The starting design was a 64-residue minibinder that laid two helices across its target, a MarR family transcriptional regulator from Micrococcaceae.

The target had this sequence: MGTVAAAGHSQALEHTLTASRALLGLVARSLAGVSDAVTLPQFRVLVLLASRGPARMGDLARLLGVHQSSFSRTAERLETAGLLLREQSPGSRREVMVSATAQGLRIVEDVTQARRREIAQVLAGLSPAEQDKVAAGFELFALAAGEPSAAETLLLGI

The binder began as: VPFRFEPSPDGKFDEALYDEANAAFSRLFKMYAASTDPEEQNRVLDGLEEALGGIAYLEELARQ

In silico complex, binder last:
């Protein structure tokens, strides 16, 4: 079916494209406040640890979808900055457990709060009825895209 | 475009390229947050999309 003229689907596509650029800008603004303390890869590691708690080095690299060497370098930089703690597992000399420090968790909290404020500012320009429409639309899109809830996982890192 | 991602000719994961894309993303989001010019903001967003696309491409290679 070559009908881009199916008006409902075309509007959803076009509005989603516009919204995706607005969301990227919002994410960029929320990260700016911590950009001197962490890089994006470092922040993504901290978000993962904030959501999962302590984890094995290998499991984190796999969950992030990154090469082990890149992850090890990122973890080393975070540890040097006092944002991550590495401890050897008692069951293996090659098993390393990592966790976020209180300072590392504060960085995640600061970005999360900045992002909430940015979203709230955008929503404040809408009537309550319009806010309900936005909520319904994003709920459907997130379910269709397979995105986890806000209480879960790596997507909060962006 | 403030940043363009060019994959390695051999199609393999390149750690230096990964670092470059992440550094570009970090630089560009600071530029976006500081800008008040809509045309500049749009050009910076193009660069942010390029950097994210490159990061995603390289992360997919790492999983293979």
């Amino acid at each position: 079916m070559g009908t881009v003229a199916a008006a409902g689907h075309s509007q959803a596509l076009e509005h989603t494209l516009t919204a995706s650029r607005a969301l990227l800008g919002l994410v960029a603004r929320s990260l700016a406040g911590v950009s001197d303390a962490v890089t994006l890869p470092q922040f993504r590691v901290l978000v993962l640890l904030a959501s999962r708690g302590p984890a094995r080095m290998g499991d984190l690299a796999r969950l992030l979808g990154v090469h082990q060497s890149s992850f090890s370098r990122t973890a080393e930089r975070l540890e040097t900055a006092g944002l991550l703690l590495r401890e050897q597992s008692p069951g293996s000399r090659r098993e390393v457990m990592v966790s976020a420090t209180a300072q590392g968790l504060r960085i995640v909290e600061d970005v999360t709060q900045a992002r909430r404020r940015e979203i709230a500012q955008v929503l404040a320009g809408l009537s309550p009825a319009e806010q309900d429409k936005v909520a319904a639309g994003f709920e459907l899109f997130a379910l269709a895209a397979g995105e986890p809830s806000a209480a879960e996982t790596l997507l909060l890192g962006i | 475009v403030p940043f363009r991602f060019e994959p390695s000719p051999d199609g393999k994961f390149d750690e230096a390229l990964y670092d470059e894309a992440n550094a570009a993303f970090s630089r560009l989001f600071k530029m976006y947050a500081a800008s008040t010019d809509p045309e500049e903001q749009n050009r910076v967003l193009d660069g942010l999309e390029e950097a994210l696309g490159g990061i995603a491409y390289l992360e997919e290679l790492a999983r293979q």

On the binder's first helix, Phe25, Phe29 and Tyr32 covered a largely nonpolar target surface around Leu24, Ala28 and Leu31, while Glu15 and Asp19 paired with the target's Arg73. The second helix offered acidic side chains to the target's Arg21 and Arg44. All structures and binding outcomes here were computed, and none was measured.

With this as the working design, the first variant carried Phe13His and Glu59Trp. Phe13, in a binder loop, had rested on the target's His67, and Glu59, on the second helix, had formed a salt bridge with target Arg44 while touching Gly65 and Val66. The variant came out behind in the prediction and could not be placed reliably. Losing the negative charge opposite an arginine was one plausible cost.

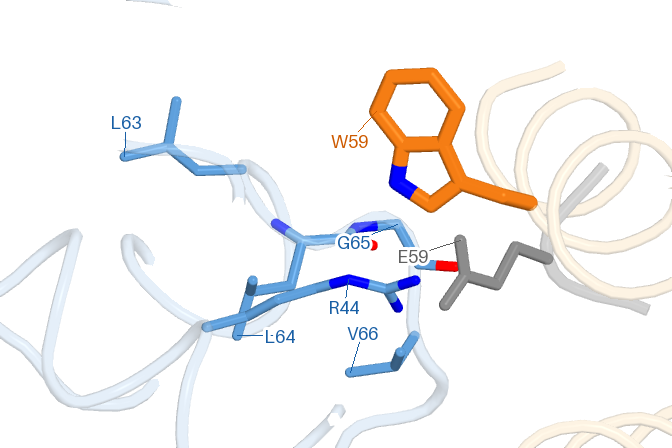
Glu59Trp near target Arg44, Gly65 and Val66, with the old side chain gray, the new one orange and target residues blue. The close-ups each come from a single predicted structure, whose polar contacts are dashed; the text goes by what most predictions agree on, which may be fewer bonds.

Next came Ser26Phe, Glu49Asp and Glu59Lys. Ser26 had only grazed the target's Thr39 and Leu40, while Glu49 and Glu59 had paired with its Arg21 and Arg44. The prediction put this variant behind, with its position uncertain. Lysine may have repelled Arg44, and the shorter aspartate may have struggled to reach Arg21.

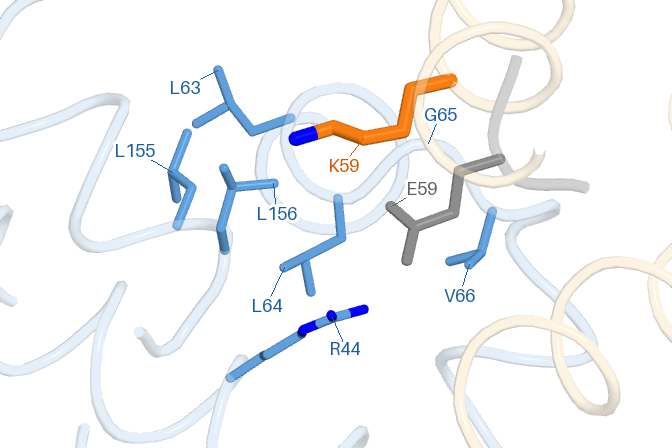
Glu59Lys beside target Arg44, Gly65 and Val66.

Asn22Tyr, Phe25His and Glu49Gln involved both helices. Asn22 had sat against the target's Pro41, Phe25 against its Leu24 and Leu40, and Glu49 against its Arg21. This combination came out behind, with no dependable structure. A polar histidine probably suited the leucines less well, and glutamine could not preserve a salt bridge.

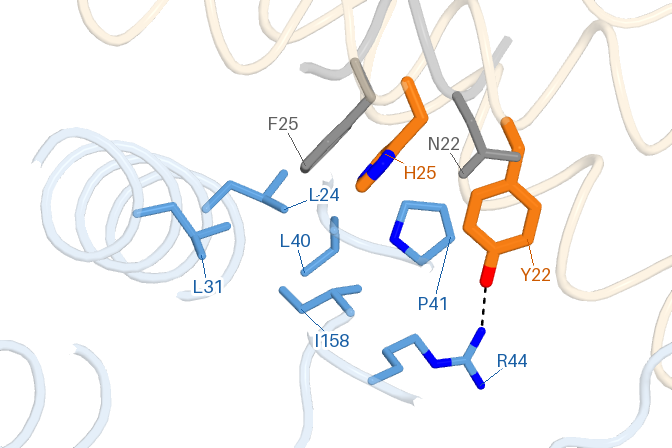
Asn22Tyr and Phe25His among target Leu24, Leu31, Leu40 and Pro41.

Another variant joined Phe29Trp, Glu59Asp and Ala62Val. Phe29 had covered the target's Ala28, Leu31 and Ser35, Glu59 had paired with its Arg44, and Ala62 had touched its Val66 and His67. The prediction was about level, and the working design stayed. Aspartate kept the negative charge, which may have helped, but the placement was too uncertain to say.

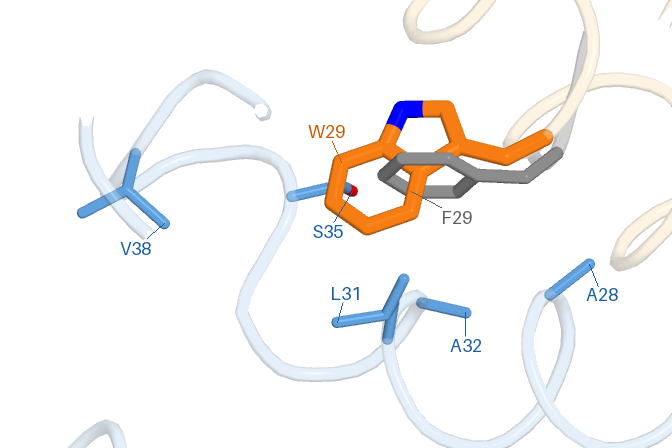
Phe29Trp facing target Ala28, Leu31 and Ser35.

Glu15Lys, Leu45Asn and Glu59Gln followed. Glu15 had paired with the target's Arg73 and hydrogen-bonded to its Ser69 and Ser70, Leu45 had lain against its Arg21 and Leu24, and Glu59 had met its Arg44. Together they came out behind in the prediction, without a clear docking position. The reversed charge, the lost nonpolar packing and the neutralized acid could each have contributed.

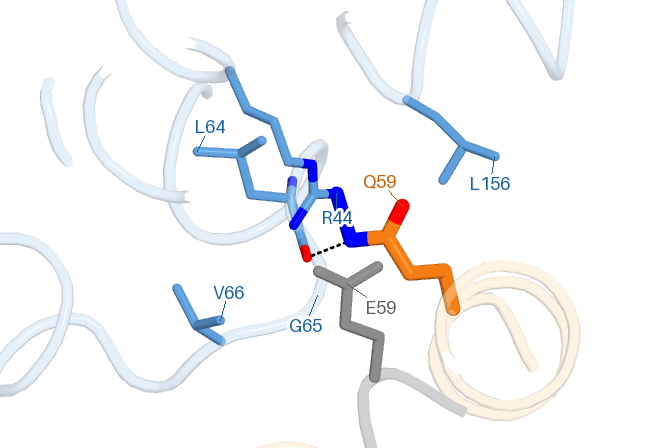
Glu59Gln near target Arg44, Gly65 and Val66.

Leu48Asn and Glu59Arg both lay on the second helix, where Leu48 had touched the target's Leu24 and Glu59 its Arg44. The pair fell behind in the prediction, and no new contacts could be trusted. Setting arginine opposite arginine, and an amide opposite leucine, seemed poor chemistry at both sites.

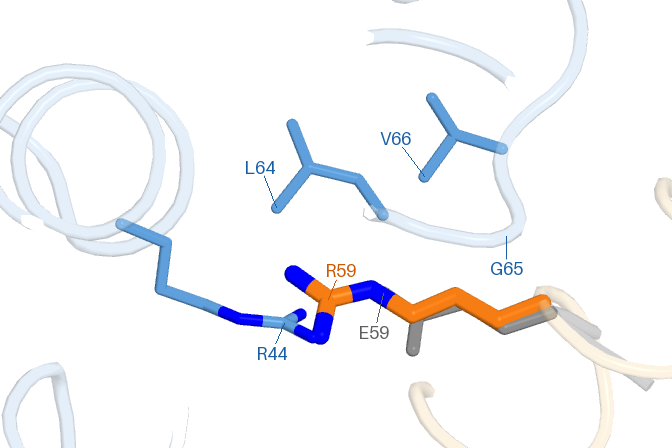
Glu59Arg, overlaid on the earlier design's pose, near target Arg44 and Val66.

Gln41Leu and Asn42Ser changed neighbors early in the second helix. Gln41 had made no lasting contact, whereas Asn42 had hydrogen-bonded to the target's Arg21 through both backbone and side chain. This variant came out ahead in the prediction and became the working design. Ser42 kept those bonds, and Leu41 found no regular partner. Elsewhere, binder Tyr18 gained a hydrogen bond to target Arg44 and binder Leu52 met target Ile158, while binder Phe29 and Glu49 lost their packing against target Ser35 and Arg21, respectively. The binder may have settled a little differently, though neither mutation could be credited alone.

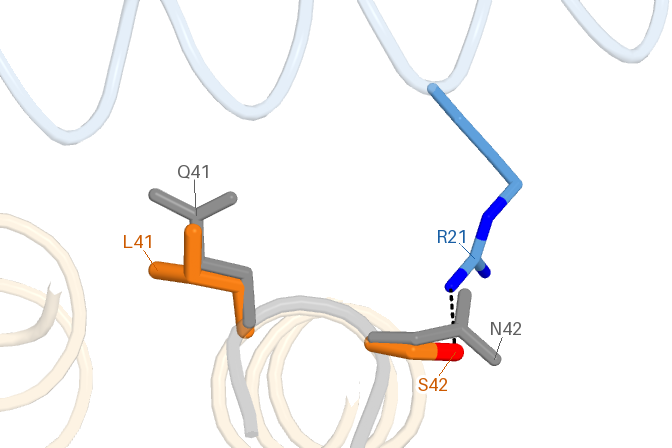
Asn42Ser and Gln41Leu with target Arg21.

Onto that design went Phe13Ser, Asn22Leu and Glu59Gln, replacing residues that had contacted the target's His67, Pro41 and Arg44, respectively. The prediction left this variant far behind and gave it no settled position. Removing an aromatic contact along with a salt bridge may have compounded the damage.

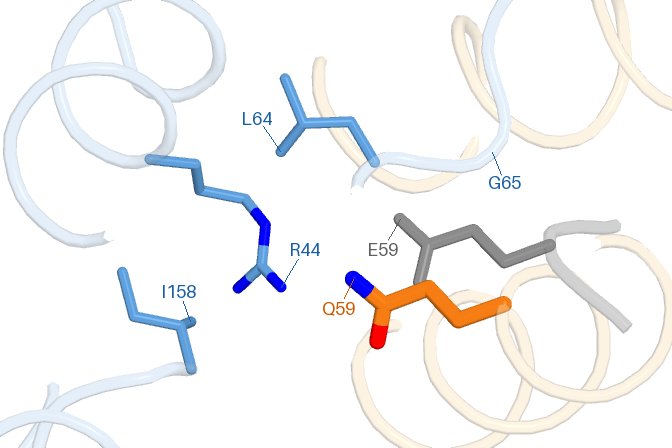
Glu59Gln with target Arg44, Gly65 and Ile158.

Ser42Asp, Glu49Ser and Leu52Val ran along the second helix. Ser42 had hydrogen-bonded to the target's Arg21, Glu49 had formed a salt bridge with it, and Leu52 had touched target Ile158. The result came out behind, with the interface unresolved. The shorter side chains at binder positions 49 and 52 perhaps no longer reached their partners.

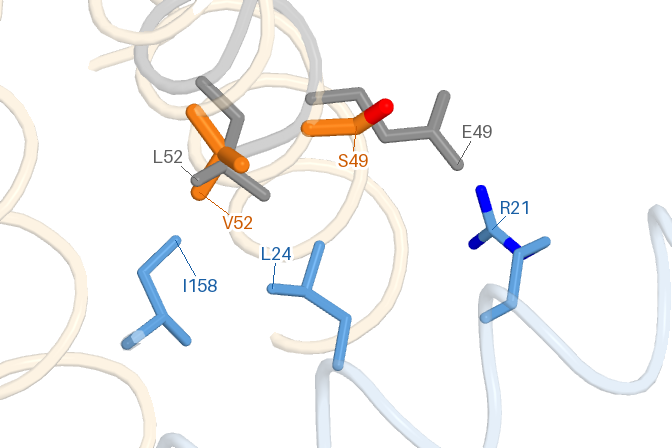
Leu52Val and Glu49Ser near target Arg21, Leu24 and Ile158.

Then came Tyr18Val, Lys30Leu and Glu59Val. Tyr18 had hydrogen-bonded to the target's Arg44 and leaned on its Val66, while Lys30 and Glu59 had formed salt bridges with its Asp36 and Arg44. This set landed far behind in the prediction. No reliable complex emerged, but the likely trouble was that nonpolar side chains could replace none of those polar interactions.

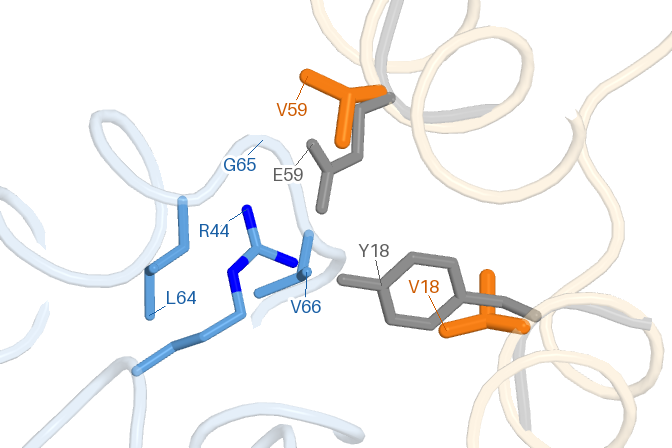
Tyr18Val and Glu59Val, overlaid on the earlier design's pose, near target Arg44 and Val66.

Glu15Val, Tyr18Glu and Tyr32Gln altered the first helix. Glu15 had engaged the target's Ser70 and Arg73, Tyr18 its Arg44 and Val66, and Tyr32 its Gly25, Ala28 and Arg29. In the prediction the variant came out far behind, and its placement was doubtful. It gave up a salt bridge and both aromatic rings, any of which might have mattered.

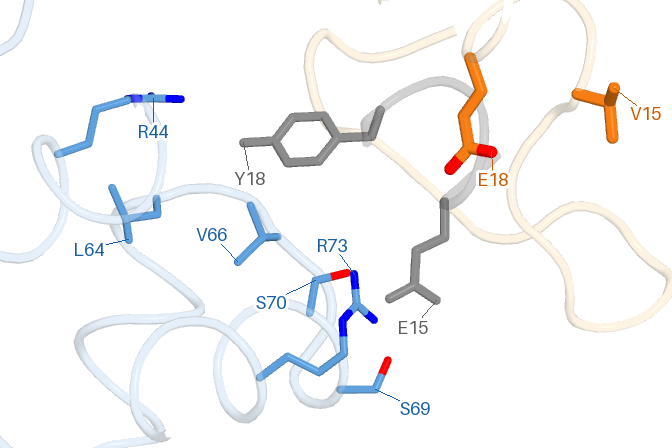
Tyr18Glu and Glu15Val, overlaid on the earlier design's pose, near target Arg44, Ser70 and Arg73.

The next variant combined Phe3Tyr, Phe5Pro and Phe29Val. Phe3 and Phe5, in the binder's opening loop, had no persistent contacts, and Phe29 had rested on the target's Ala28 and Leu31. It came out far ahead in the prediction and became the working design. Val29 kept those partners and added target Ala32, while the loop residues stayed unengaged. Binder Phe25 reached target Leu31, and binder Arg63 hydrogen-bonded to the backbone of target Gly65. Binder Tyr18 traded the target's Arg44 and Val66 for its Pro41, and binder Glu15 lost a hydrogen bond to target Ser70. The compact valine may have let the helices fit more closely, although the loop mutations could also have contributed.

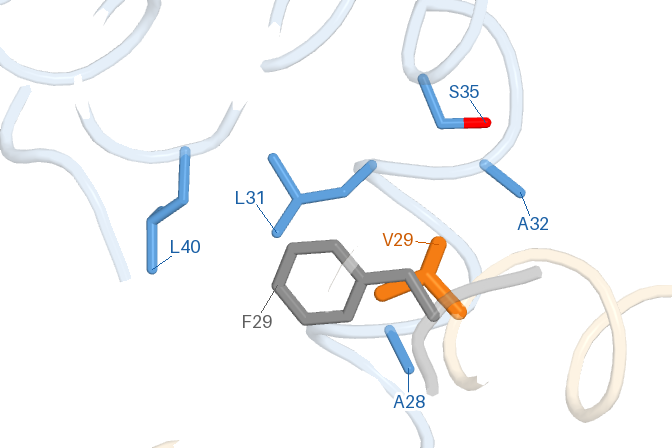
Phe29Val facing target Ala28, Leu31 and Ala32.

From there came Val29Met, Lys30Glu and Ala62Lys. Val29 had nestled among the target's Ala28, Leu31 and Ala32, Lys30 had met its Ser35 and Asp36, and Ala62 had touched its His67. The prediction placed them far behind, with no trustworthy arrangement. Methionine may have crowded the patch, and glutamate probably repelled target Asp36.

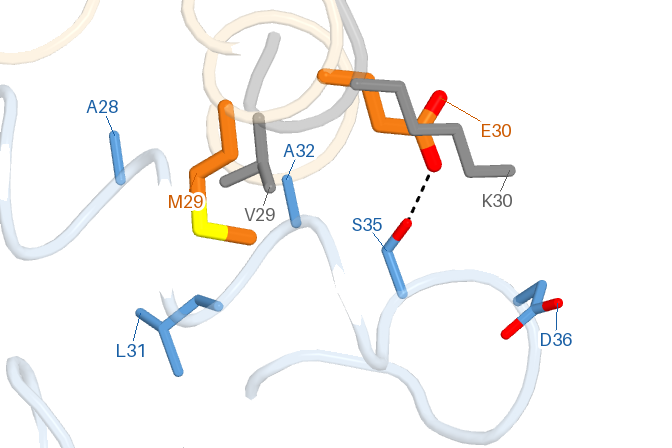
Val29Met and Lys30Glu beside target Leu31, Ala32 and Asp36.

Asn22Ser was paired with Ser42Asp. Asn22 had touched the target's Pro41, and the backbone of Ser42 had hydrogen-bonded to its Arg21. The variant came out roughly even and was not kept. Ser22 touched target Thr39 instead, Asp42 added a salt bridge to Arg21 while retaining the backbone bond, and binder Asp19 paired with target Arg77. The extra charge pairs brought no clear predicted gain, perhaps because water competed for them.

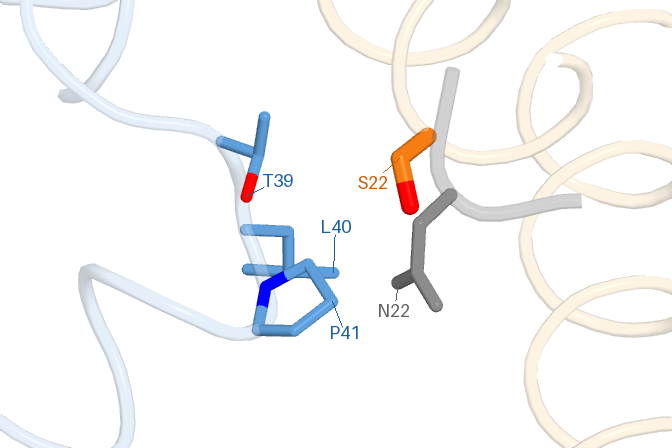
Asn22Ser near target Thr39, Leu40 and Pro41.

Val29Tyr and Leu45Gln changed one residue on each helix. Val29 had fitted against the target's Ala28, Leu31 and Ala32, and Leu45 against its Arg21 and Leu24. This pair trailed far behind in the prediction and lacked a convincing pose. Tyrosine may have been too bulky, glutamine too polar, or both.

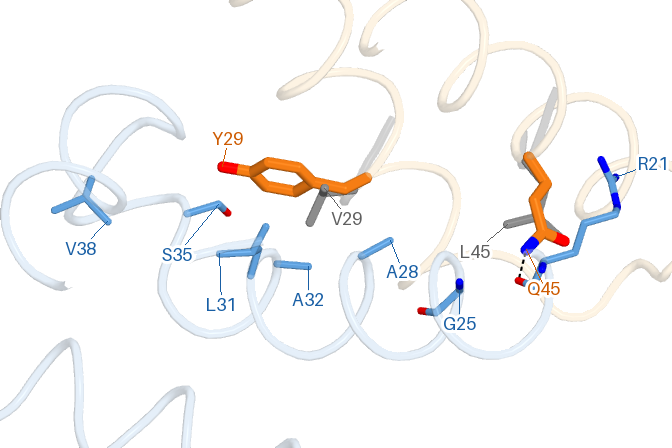
Val29Tyr and Leu45Gln with target Arg21, Ala28, Leu31 and Ala32.

Pro2Leu and Glu6Arg, in the opening loop, came with Val44Ile on the second helix. None of the old residues had consistently touched the target. The variant came out ahead in the prediction and became the working design. The new residues made no lasting contacts either, so the interface did not explain the gain.

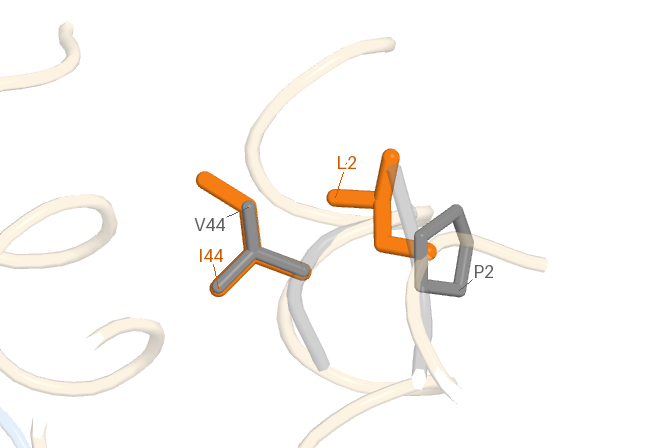
Pro2Leu and Val44Ile, with no target residue near enough to be drawn.

Leu17Glu, Asn22Ser and Val29Pro all fell in the first helix. Leu17 had no regular partner, Asn22 had met the target's Pro41, and Val29 its Ala28, Leu31 and Ala32. The prediction put this variant far behind, with its contacts undetermined. Since Asn22Ser had been tolerated in another combination, suspicion fell on proline, which tends to break helices, though Leu17Glu could not be cleared.

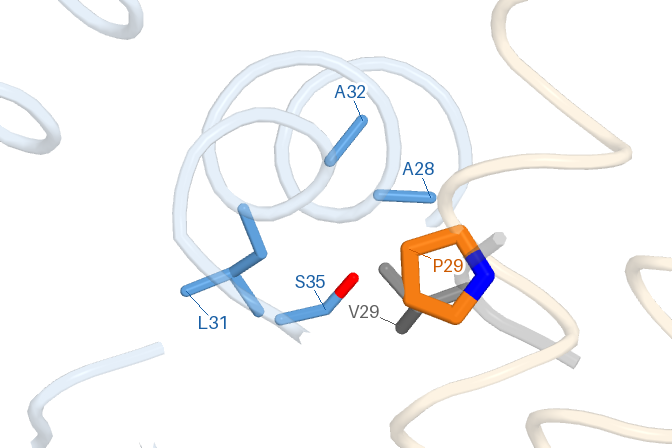
Val29Pro opposite target Ala28, Leu31 and Ala32.

Phe25Met, Tyr32Trp and Arg63Leu were tried together. Phe25 had lain against the target's Leu31 and Leu40, Tyr32 across its Gly25, Ala28 and Arg29, and Arg63 on its Gly65. They came out far behind in the prediction, and no secure placement was found. The target may have required the particular shapes of the original rings.

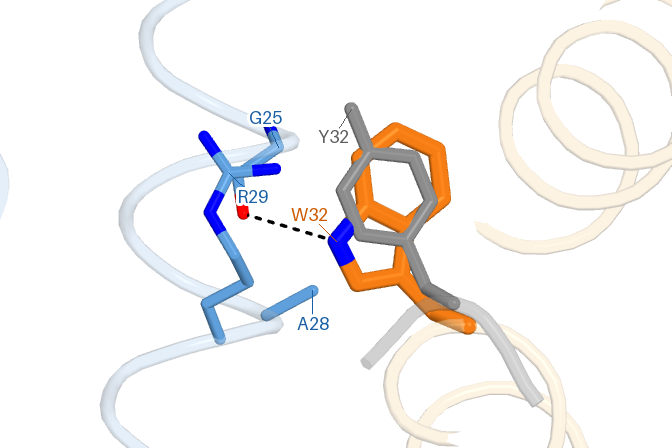
Tyr32Trp over target Gly25, Ala28 and Arg29.

Arg63Leu also appeared with Tyr18Trp. Arg63 had touched the target's Gly65, and Tyr18 its Pro41. The prediction came out about level, leaving the working design unchanged. Trp18 kept target Pro41 and reached its Val66 and Ser70, while Leu63 still touched its Gly65. Both binder positions seemed to allow some latitude, which suggested that the aromatic replacements had caused the preceding loss.

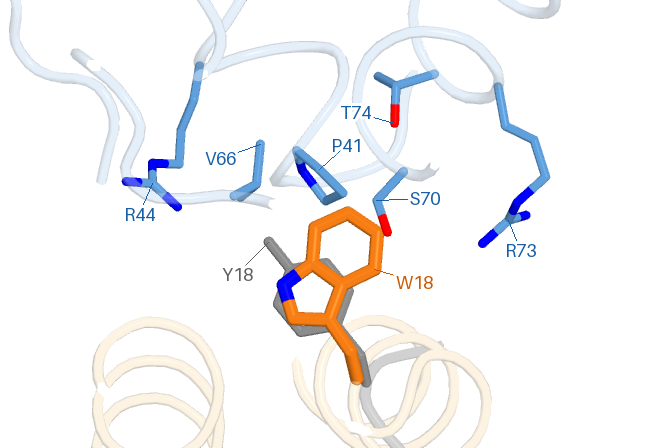
Tyr18Trp among target Pro41, Val66 and Ser70.

The best design overall therefore carried Pro2Leu, Phe3Tyr, Phe5Pro, Glu6Arg, Phe29Val, Gln41Leu, Asn42Ser and Val44Ile. It came out far ahead of the start in the prediction, with a confidently modelled interface.

Its sequence was: VLYRPRPSPDGKFDEALYDEANAAFSRLVKMYAASTDPEELSRILDGLEEALGGIAYLEELARQ

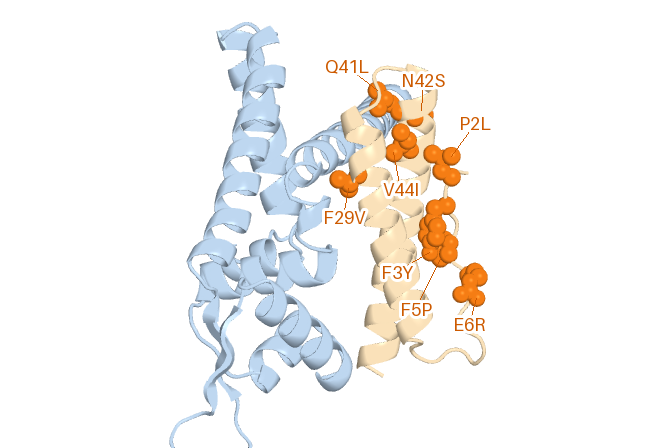
The whole final complex, with the target pale blue, the binder pale orange and side chains that differ from the start as orange spheres.

What the predictions favored against this target was a closely fitted nonpolar center surrounded by matching charges. At the center, binder Val29 met the target's Ala28, Leu31 and Ala32. Around it, binder Phe25 covered target Leu31 and Leu40, binder Tyr32 lay over target Gly25, Ala28 and Arg29, and binder Leu45 touched target Arg21 and Leu24. Farther along, binder Tyr18 and Asn22 rested on target Pro41.

The target's arginines were best met by acids on the binder: Glu15 and Asp19 for Arg73, Asp46 and Glu49 for Arg21, and Glu59 for Arg44. Binder Ser42 added hydrogen bonding to Arg21, and binder Lys30 supplied a positive charge for the target's Asp36.

The predictions disfavored variants that removed or reversed these charges, put polar residues at binder positions 25, 45 or 48, replaced Tyr32, or exchanged Val29 for a larger side chain or proline. Because mutations always came in groups, each preference remained an inference, but the favored pattern was a small branched side chain at position 29, flanked by aromatic rings, with acids facing the target's arginines.